# Reading a minibinder's interface with a YbjN domain-containing protein

The target is a YbjN domain-containing protein from Cyanobacteriota.

Target sequence: MTPEDIPSTQPIFAAIVNFFTEDNWHYAQLEKQSTLRLAFKGKNDQYDCYAQALESQQQFIFYCLCPIKIPKSKRRAVGEFLSRANYGIIIGNFELNFDDGEIRYKTSTAVKNHLLDSDTIKQLVYTNVKMMDEYLPGIIAVTKGGVSPADAIHDLP

Starting binder sequence: SVEAFREFIESYKNEYKKKVYLEALDKLEKLVEKAEKGEFTKEDFKTLESIIEKVKQLSSRPNSYQFELVEFMYKLLMKQKKIYGV

In silico complex, binder last:
Amino acid sequence: MTPEDIPSTQPIFAAIVNFFTEDNWHYAQLEKQSTLRLAFKGKNDQYDCYAQALESQQQFIFYCLCPIKIPKSKRRAVGEFLSRANYGIIIGNFELNFDDGEIRYKTSTAVKNHLLDSDTIKQLVYTNVKMMDEYLPGIIAVTKGGVSPADAIHDLP
Amino acid sequence: SVEAFREFIESYKNEYKKKVYLEALDKLEKLVEKAEKGEFTKEDFKTLESIIEKVKQLSSRPNSYQFELVEFMYKLLMKQKKIYGV
């Protein structure tokens, strides 16, 4: 898929396809959706990602998924860890779905006049995946290591 | 697979969302069976399109399973449209 294959009615989606193509990412468009499925290899793990263009809302959203699902017994502790981690983050935030234990990092922006430049996409994408990769050890420590949320935050490099 | 989506949804505590997903999965399972038998009808296309829109409308907080479920349903729809020339 190339940016030229995308209808002129989808300028935000064209911009994200162009960015990921030029930045040499492997991606696939989800069928009939302005959404890409991607993967990122970090220092600590590999992460499934989604990049979504919301043309009518003039929004771009990027999601990086935690590679582990949090068991029910640990969701409150991990929720506290993520709340502590989120405090003071400027771009994006962690989210925990208490129904299923899925964690993701979310970055998003409003898009002015349907124009989304590559530098903005780059910042939102790379800040996102790096935050997930940097905090994953703390998520694992609380989930599997019996470390309290407070200690896990303070033990992060 | 529909079974993998069902296992994921059974853990949901939000009863409204759980109900919508489970109803969609029940219908989807029957549609997959009809597709495998070559028995997809015009009404089945309407049913599939309807459940796609219902699931998409729950997407104010979409997760990976919602993205993949919608993807699965659209692929089924497009495959059947190609077979029947619609």

All structures and binding changes described here are computational predictions, not experimental observations.

## Helix 4 and the loop after helix 1

Round 1 makes the replacement Glu68Asp in the binder's helix 4, where the glutamate forms a salt bridge with target Arg37 and a hydrogen bond with target Tyr50. Does Glu68Asp weaken the interaction between the binder and the target?

Prediction: Yes, it weakens the interaction, so Glu68 stays. The complex cannot be modelled reliably, leaving the new contacts unknown. Aspartate keeps the charge but is one carbon shorter, so reach may be the problem.

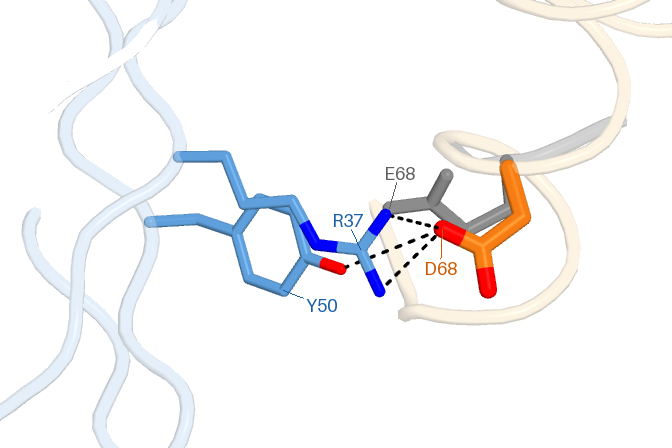
Glu68Asp, with the old side chain in gray, the new one in orange, and target Arg37 and Tyr50 in blue. The close-ups each come from a single predicted structure, whose polar contacts are dashed; the description keeps to bonds found in a majority of the models.

Round 2 moves to the loop after helix 1, where binder Lys13 only grazes target Asp99. Is this binder improved by Lys13Asp?

Prediction: It appears so, by a wide margin, and Asp13 is carried forward. It forms a salt bridge with target Lys72 and lies against target Asp99, their backbones sharing a hydrogen bond. Asp99 also gains a hydrogen bond from binder Asn14 and a salt bridge from binder Lys17. Reversing the charge probably lets this whole stretch settle against the target.

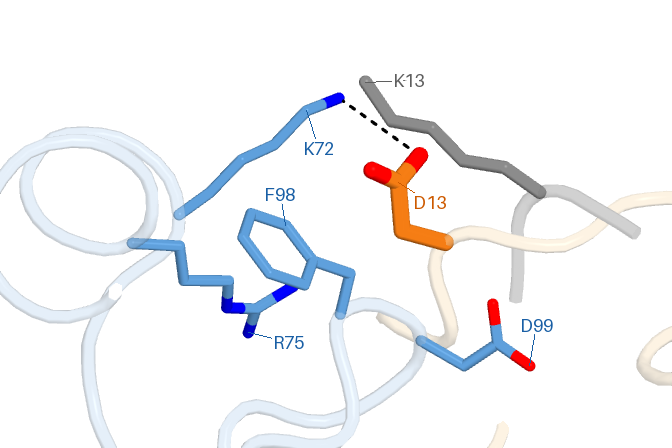
Lys13Asp beside target Lys72, Arg75, Phe98 and Asp99.

Round 3 returns to binder Glu68, the partner of target Arg37 and Tyr50. Is binding lower or higher after Glu68Met?

Prediction: Neither; it is essentially the same, and Glu68 remains. Methionine gives up both polar bonds but rests against Arg37. Set beside the aspartate result, this suggests that length matters more here than charge.

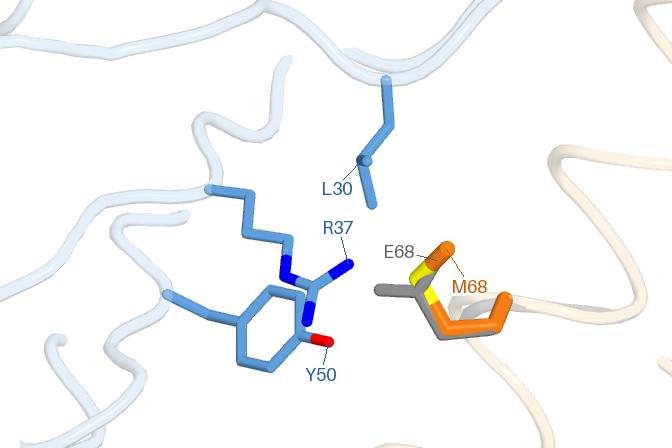
Glu68Met with target Leu30, Arg37 and Tyr50.

## The start of helix 4 and the loop before it

Round 4 concerns binder Ser64, which sits against target Tyr50 and hydrogen-bonds to target Glu102 through both backbone and side chain. Suppose Ser64Tyr were introduced. What would happen to binding?

Prediction: It would probably weaken a great deal, so serine stays. No dependable bound arrangement emerges, though a bulky, rigid ring may simply not fit this close to the target's strands.

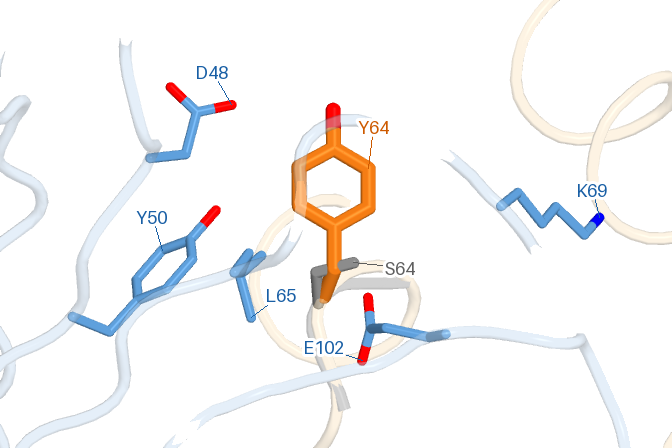
Ser64Tyr among target Tyr50, Leu65 and Glu102.

In round 5, histidine replaces the binder's loop residue Asn63, which hydrogen-bonds to target Asp100. Does Asn63His weaken binding?

Prediction: Yes, severely, and Asn63 is retained. Histidine loses that bond and only brushes target Asn97 and Arg104. Next door, binder Ser64 picks up contact with target Leu65 but loses its backbone bond to target Glu102. Asparagine thus seems to help position the start of the helix.

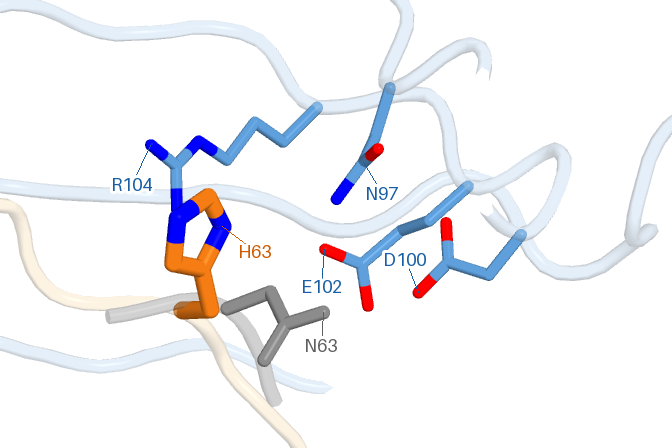
Asn63His near target Asn97, Asp100, Glu102 and Arg104.

Round 6 again replaces binder Ser64, which touches target Tyr50 and bonds to target Glu102. Ser64Gln: keep or toss, binding-wise?

Prediction: Either, since binding is about the same; the best design so far keeps serine. Glutamine preserves the backbone bond to Glu102, hydrogen-bonds to target Asp48 and Tyr50, and leans on target Leu65. These contacts plausibly make up for the lost serine hydroxyl.

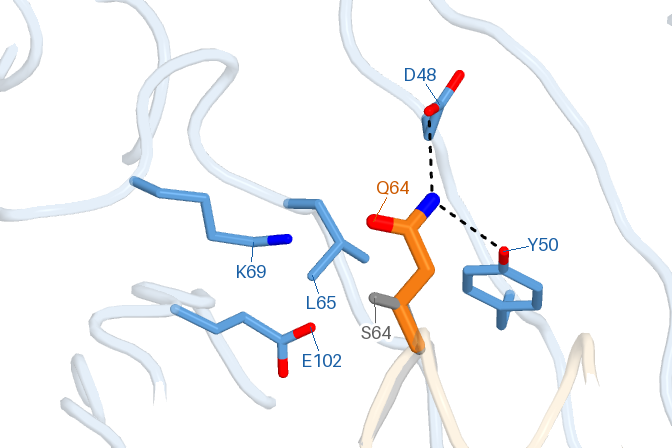
Ser64Gln with target Asp48, Tyr50, Leu65 and Glu102.

## Along the face of helix 4

Round 7 puts glutamate in place of binder Phe67, which nestles among target Leu30, Thr35, Tyr50, Gln52 and Tyr63. Does Phe67Glu weaken the interaction between the two proteins?

Prediction: Yes, it weakens it greatly, and Phe67 stays. The binder's placement becomes too uncertain to read contacts from. A likely cause is the cost of stripping water from a carboxylate in a pocket lined with uncharged residues.

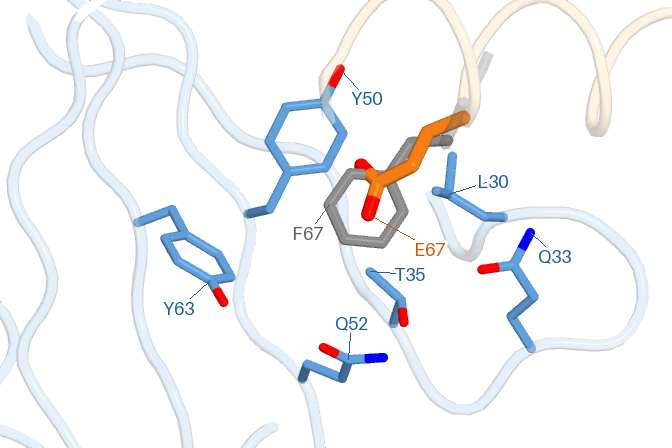
Phe67Glu among target Leu30, Thr35, Tyr50, Gln52 and Tyr63.

Round 8 shortens binder Glu71, which lies against target Leu30 and Glu31 and hydrogen-bonds to the latter's backbone. Is this binder improved by Glu71Asp?

Prediction: It appears so, and greatly; Asp71 joins Asp13 in the best design so far. Aspartate keeps the Leu30 contact and the hydrogen bond while adding a salt bridge to target Arg37. Binder Glu68 now also presses against target Tyr50, although binder Lys75 ends up near the similarly charged Arg37. The shorter side chain probably places its charge better, a reminder that the same swap can act differently one helical turn away.

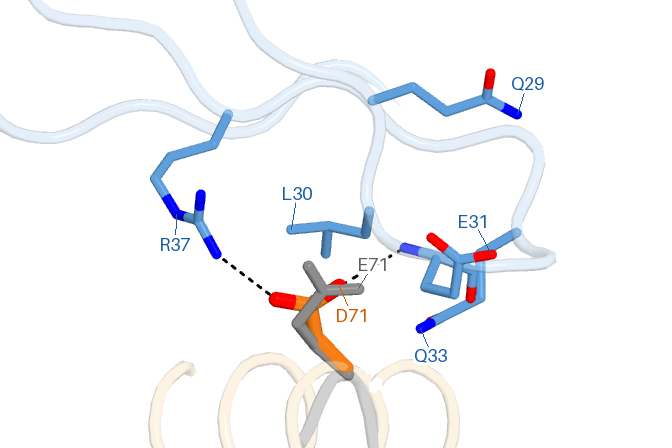
Glu71Asp beside target Leu30, Glu31 and Arg37.

Round 9 moves along to binder Met78, which rests on the target's loop residues Glu31 and Lys32. Is binding lower or higher after Met78Glu?

Prediction: Neither; it hardly changes, and Met78 remains. Glutamate touches the same two residues, bringing its negative charge close to Glu31. The preserved contact may be enough, with surrounding water softening the repulsion.

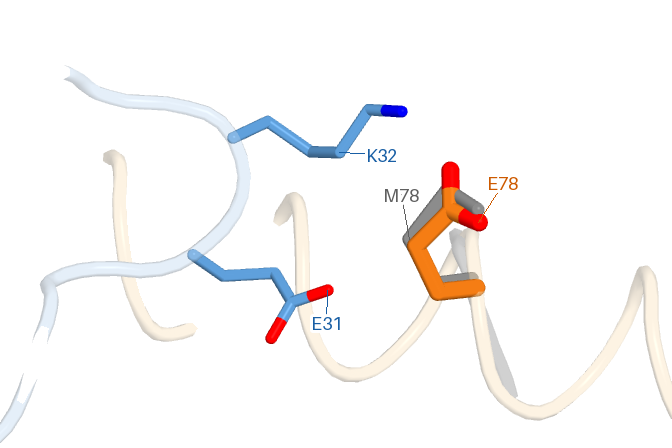
Met78Glu next to target Glu31 and Lys32.

Round 10 revisits binder Ser64, still against target Tyr50 and bonded to target Glu102. Suppose Ser64Asn were introduced. What would happen to binding?

Prediction: It would probably fall sharply, so serine is kept. Asparagine touches target Tyr50 and Leu65 but makes neither bond to Glu102. Binder Asn63 also lets go of target Asp100, and binder Lys17 loses its salt bridge to target Asp99. Since the larger glutamine is tolerated, the trouble is more likely geometry than size alone.

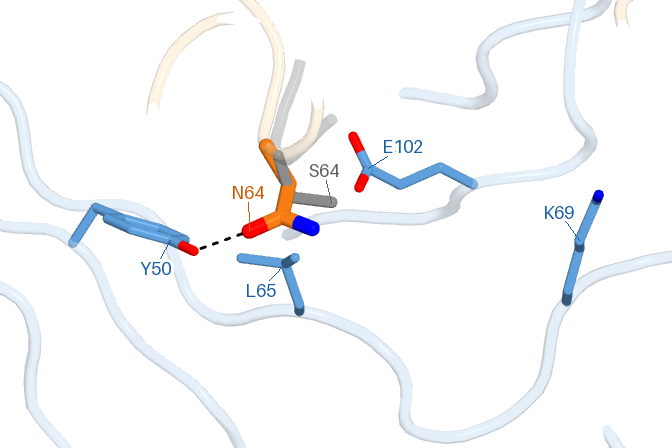
Ser64Asn with target Tyr50, Leu65 and Glu102.

## The aromatic side chains of helix 4

Round 11 removes the ring of binder Tyr74, which lies across target Glu31 and Lys32. Does Tyr74Ser weaken binding?

Prediction: Yes, it does, and Tyr74 stays. Serine still meets Glu31 but no longer reaches Lys32, so it presumably covers too little of this loop.

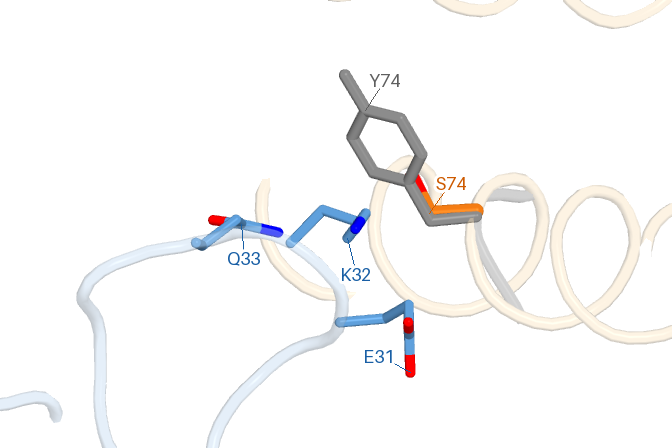
Tyr74Ser beside target Glu31, Lys32 and Gln33.

Round 12 tries serine at binder Phe67, in the pocket formed by target Leu30, Thr35, Tyr50, Gln52 and Tyr63. Phe67Ser: keep or toss, binding-wise?

Prediction: Toss; binding worsens. Serine makes only glancing contact with target Leu30 and Gln33. The setback is milder than with glutamate, perhaps because an unfilled pocket costs less than a buried charge, though the binder has also gained Asp71 since then.

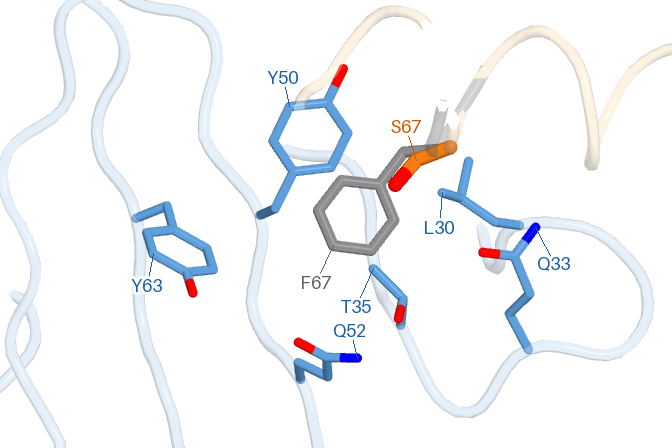
Phe67Ser with target Leu30, Gln33, Tyr50 and Tyr63.

Round 13 offers leucine in place of binder Tyr74, which spans target Glu31 and Lys32. Does Tyr74Leu weaken the interaction with the target?

Prediction: Yes, the interaction loosens, and tyrosine is retained. Like serine, leucine contacts only Glu31. Hydrophobic character alone seems insufficient, and the long, flat ring is probably what reaches both residues.

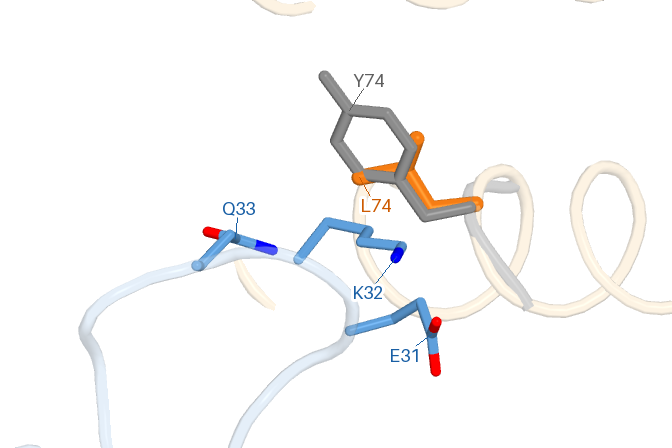
Tyr74Leu near target Glu31, Lys32 and Gln33.

Round 14 gives a smaller hydrophobic side chain to binder position 67, where phenylalanine contacts target Leu30, Thr35, Tyr50, Gln52 and Tyr63. Is this binder improved by Phe67Val?

Prediction: It appears not; binding worsens, and Phe67 stays. Valine reaches only Tyr50. It suits an uncharged pocket chemically but is probably too short to fill this one.

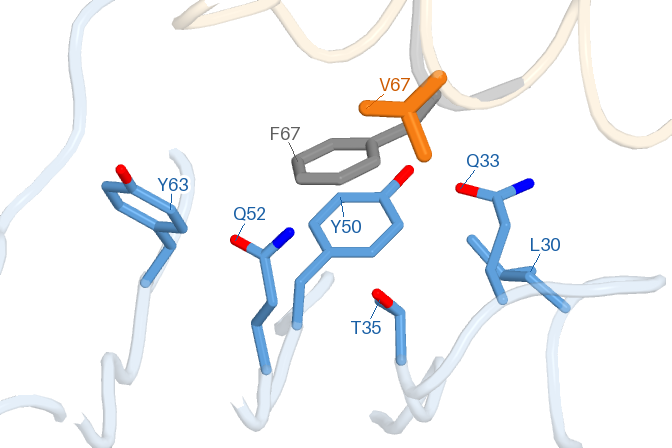
Phe67Val among target Leu30, Thr35, Tyr50, Gln52 and Tyr63.

## Polar side chains of helix 4

Round 15 places histidine at binder Ser64, the neighbor of target Tyr50 and hydrogen-bond partner of target Glu102. Is binding lower or higher after Ser64His?

Prediction: Much lower, so serine remains. Histidine contacts target Tyr50, Leu65 and Glu102 and keeps a side-chain bond to Glu102, but the backbone bond is gone. Binder Phe67 and Val70 gain contacts with target Gln33, while Phe67 leaves target Thr35 and binder Met78 leaves target Glu31. The ring seems to shift the whole helix.

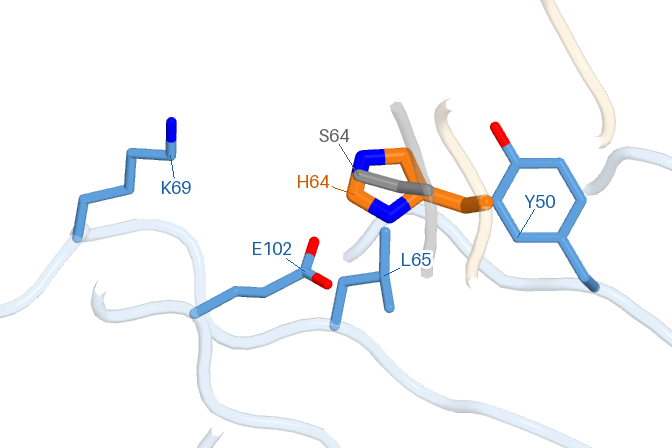
Ser64His with target Tyr50, Leu65 and Glu102.

Round 16 removes the charge of binder Lys75, which rests on target Glu31 and sits near the positive target Arg37. Suppose Lys75Leu were introduced. What would happen to binding?

Prediction: It would probably weaken, and Lys75 is kept. Leucine still touches Glu31 and removes the repulsion with Arg37, so the contacts do not explain the loss. Lysine's general attraction to the acidic Glu31 may contribute.

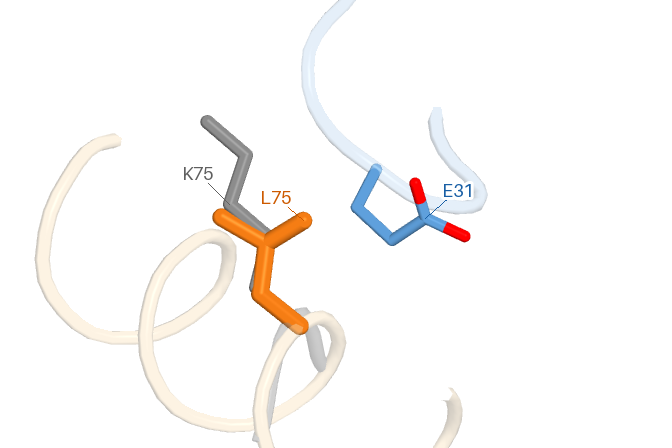
Lys75Leu next to target Glu31.

## The interface as a whole

The best design overall carries Lys13Asp and Glu71Asp and is predicted to bind far better than the starting one.

Final binder sequence: SVEAFREFIESYDNEYKKKVYLEALDKLEKLVEKAEKGEFTKEDFKTLESIIEKVKQLSSRPNSYQFELVDFMYKLLMKQKKIYGV

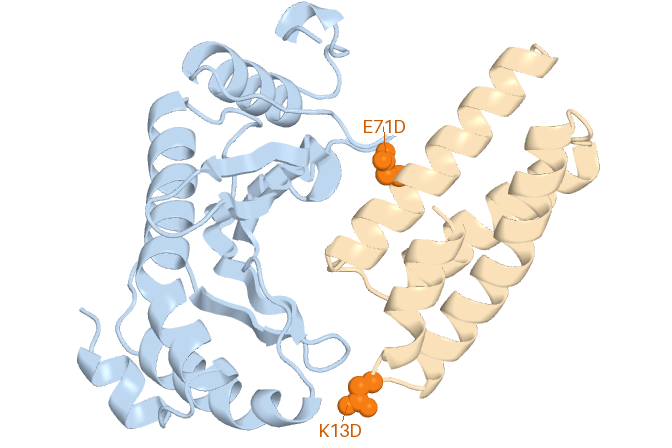
The final complex, with the target in pale blue, the binder in pale orange and the side chains that differ from the start as orange spheres.

The predictions favor a binder that lays helix 4 across the target's strands and neighboring loop, with two aromatic supports. Binder Phe67 fills the pocket around target Tyr50 and Tyr63, and binder Tyr74 covers target Glu31 and Lys32. Smaller side chains fare worse at both positions, and a negative charge at 67 fares far worse.

They also favor well-placed acids: binder Asp13 opposite target Lys72, and binder Asp71 opposite target Arg37. Binder position 68 appears to need length, accepting glutamate or methionine but not aspartate. Position 78 accepts methionine or glutamate, while position 75 prefers lysine to leucine.

At the start of helix 4, the predictions favor binder Asn63 bonded to target Asp100, followed by serine or glutamine at position 64. The replacements to avoid there are histidine at 63 and tyrosine, asparagine or histidine at 64, and probably anything else that breaks the hydrogen bond between the binder's backbone and target Glu102.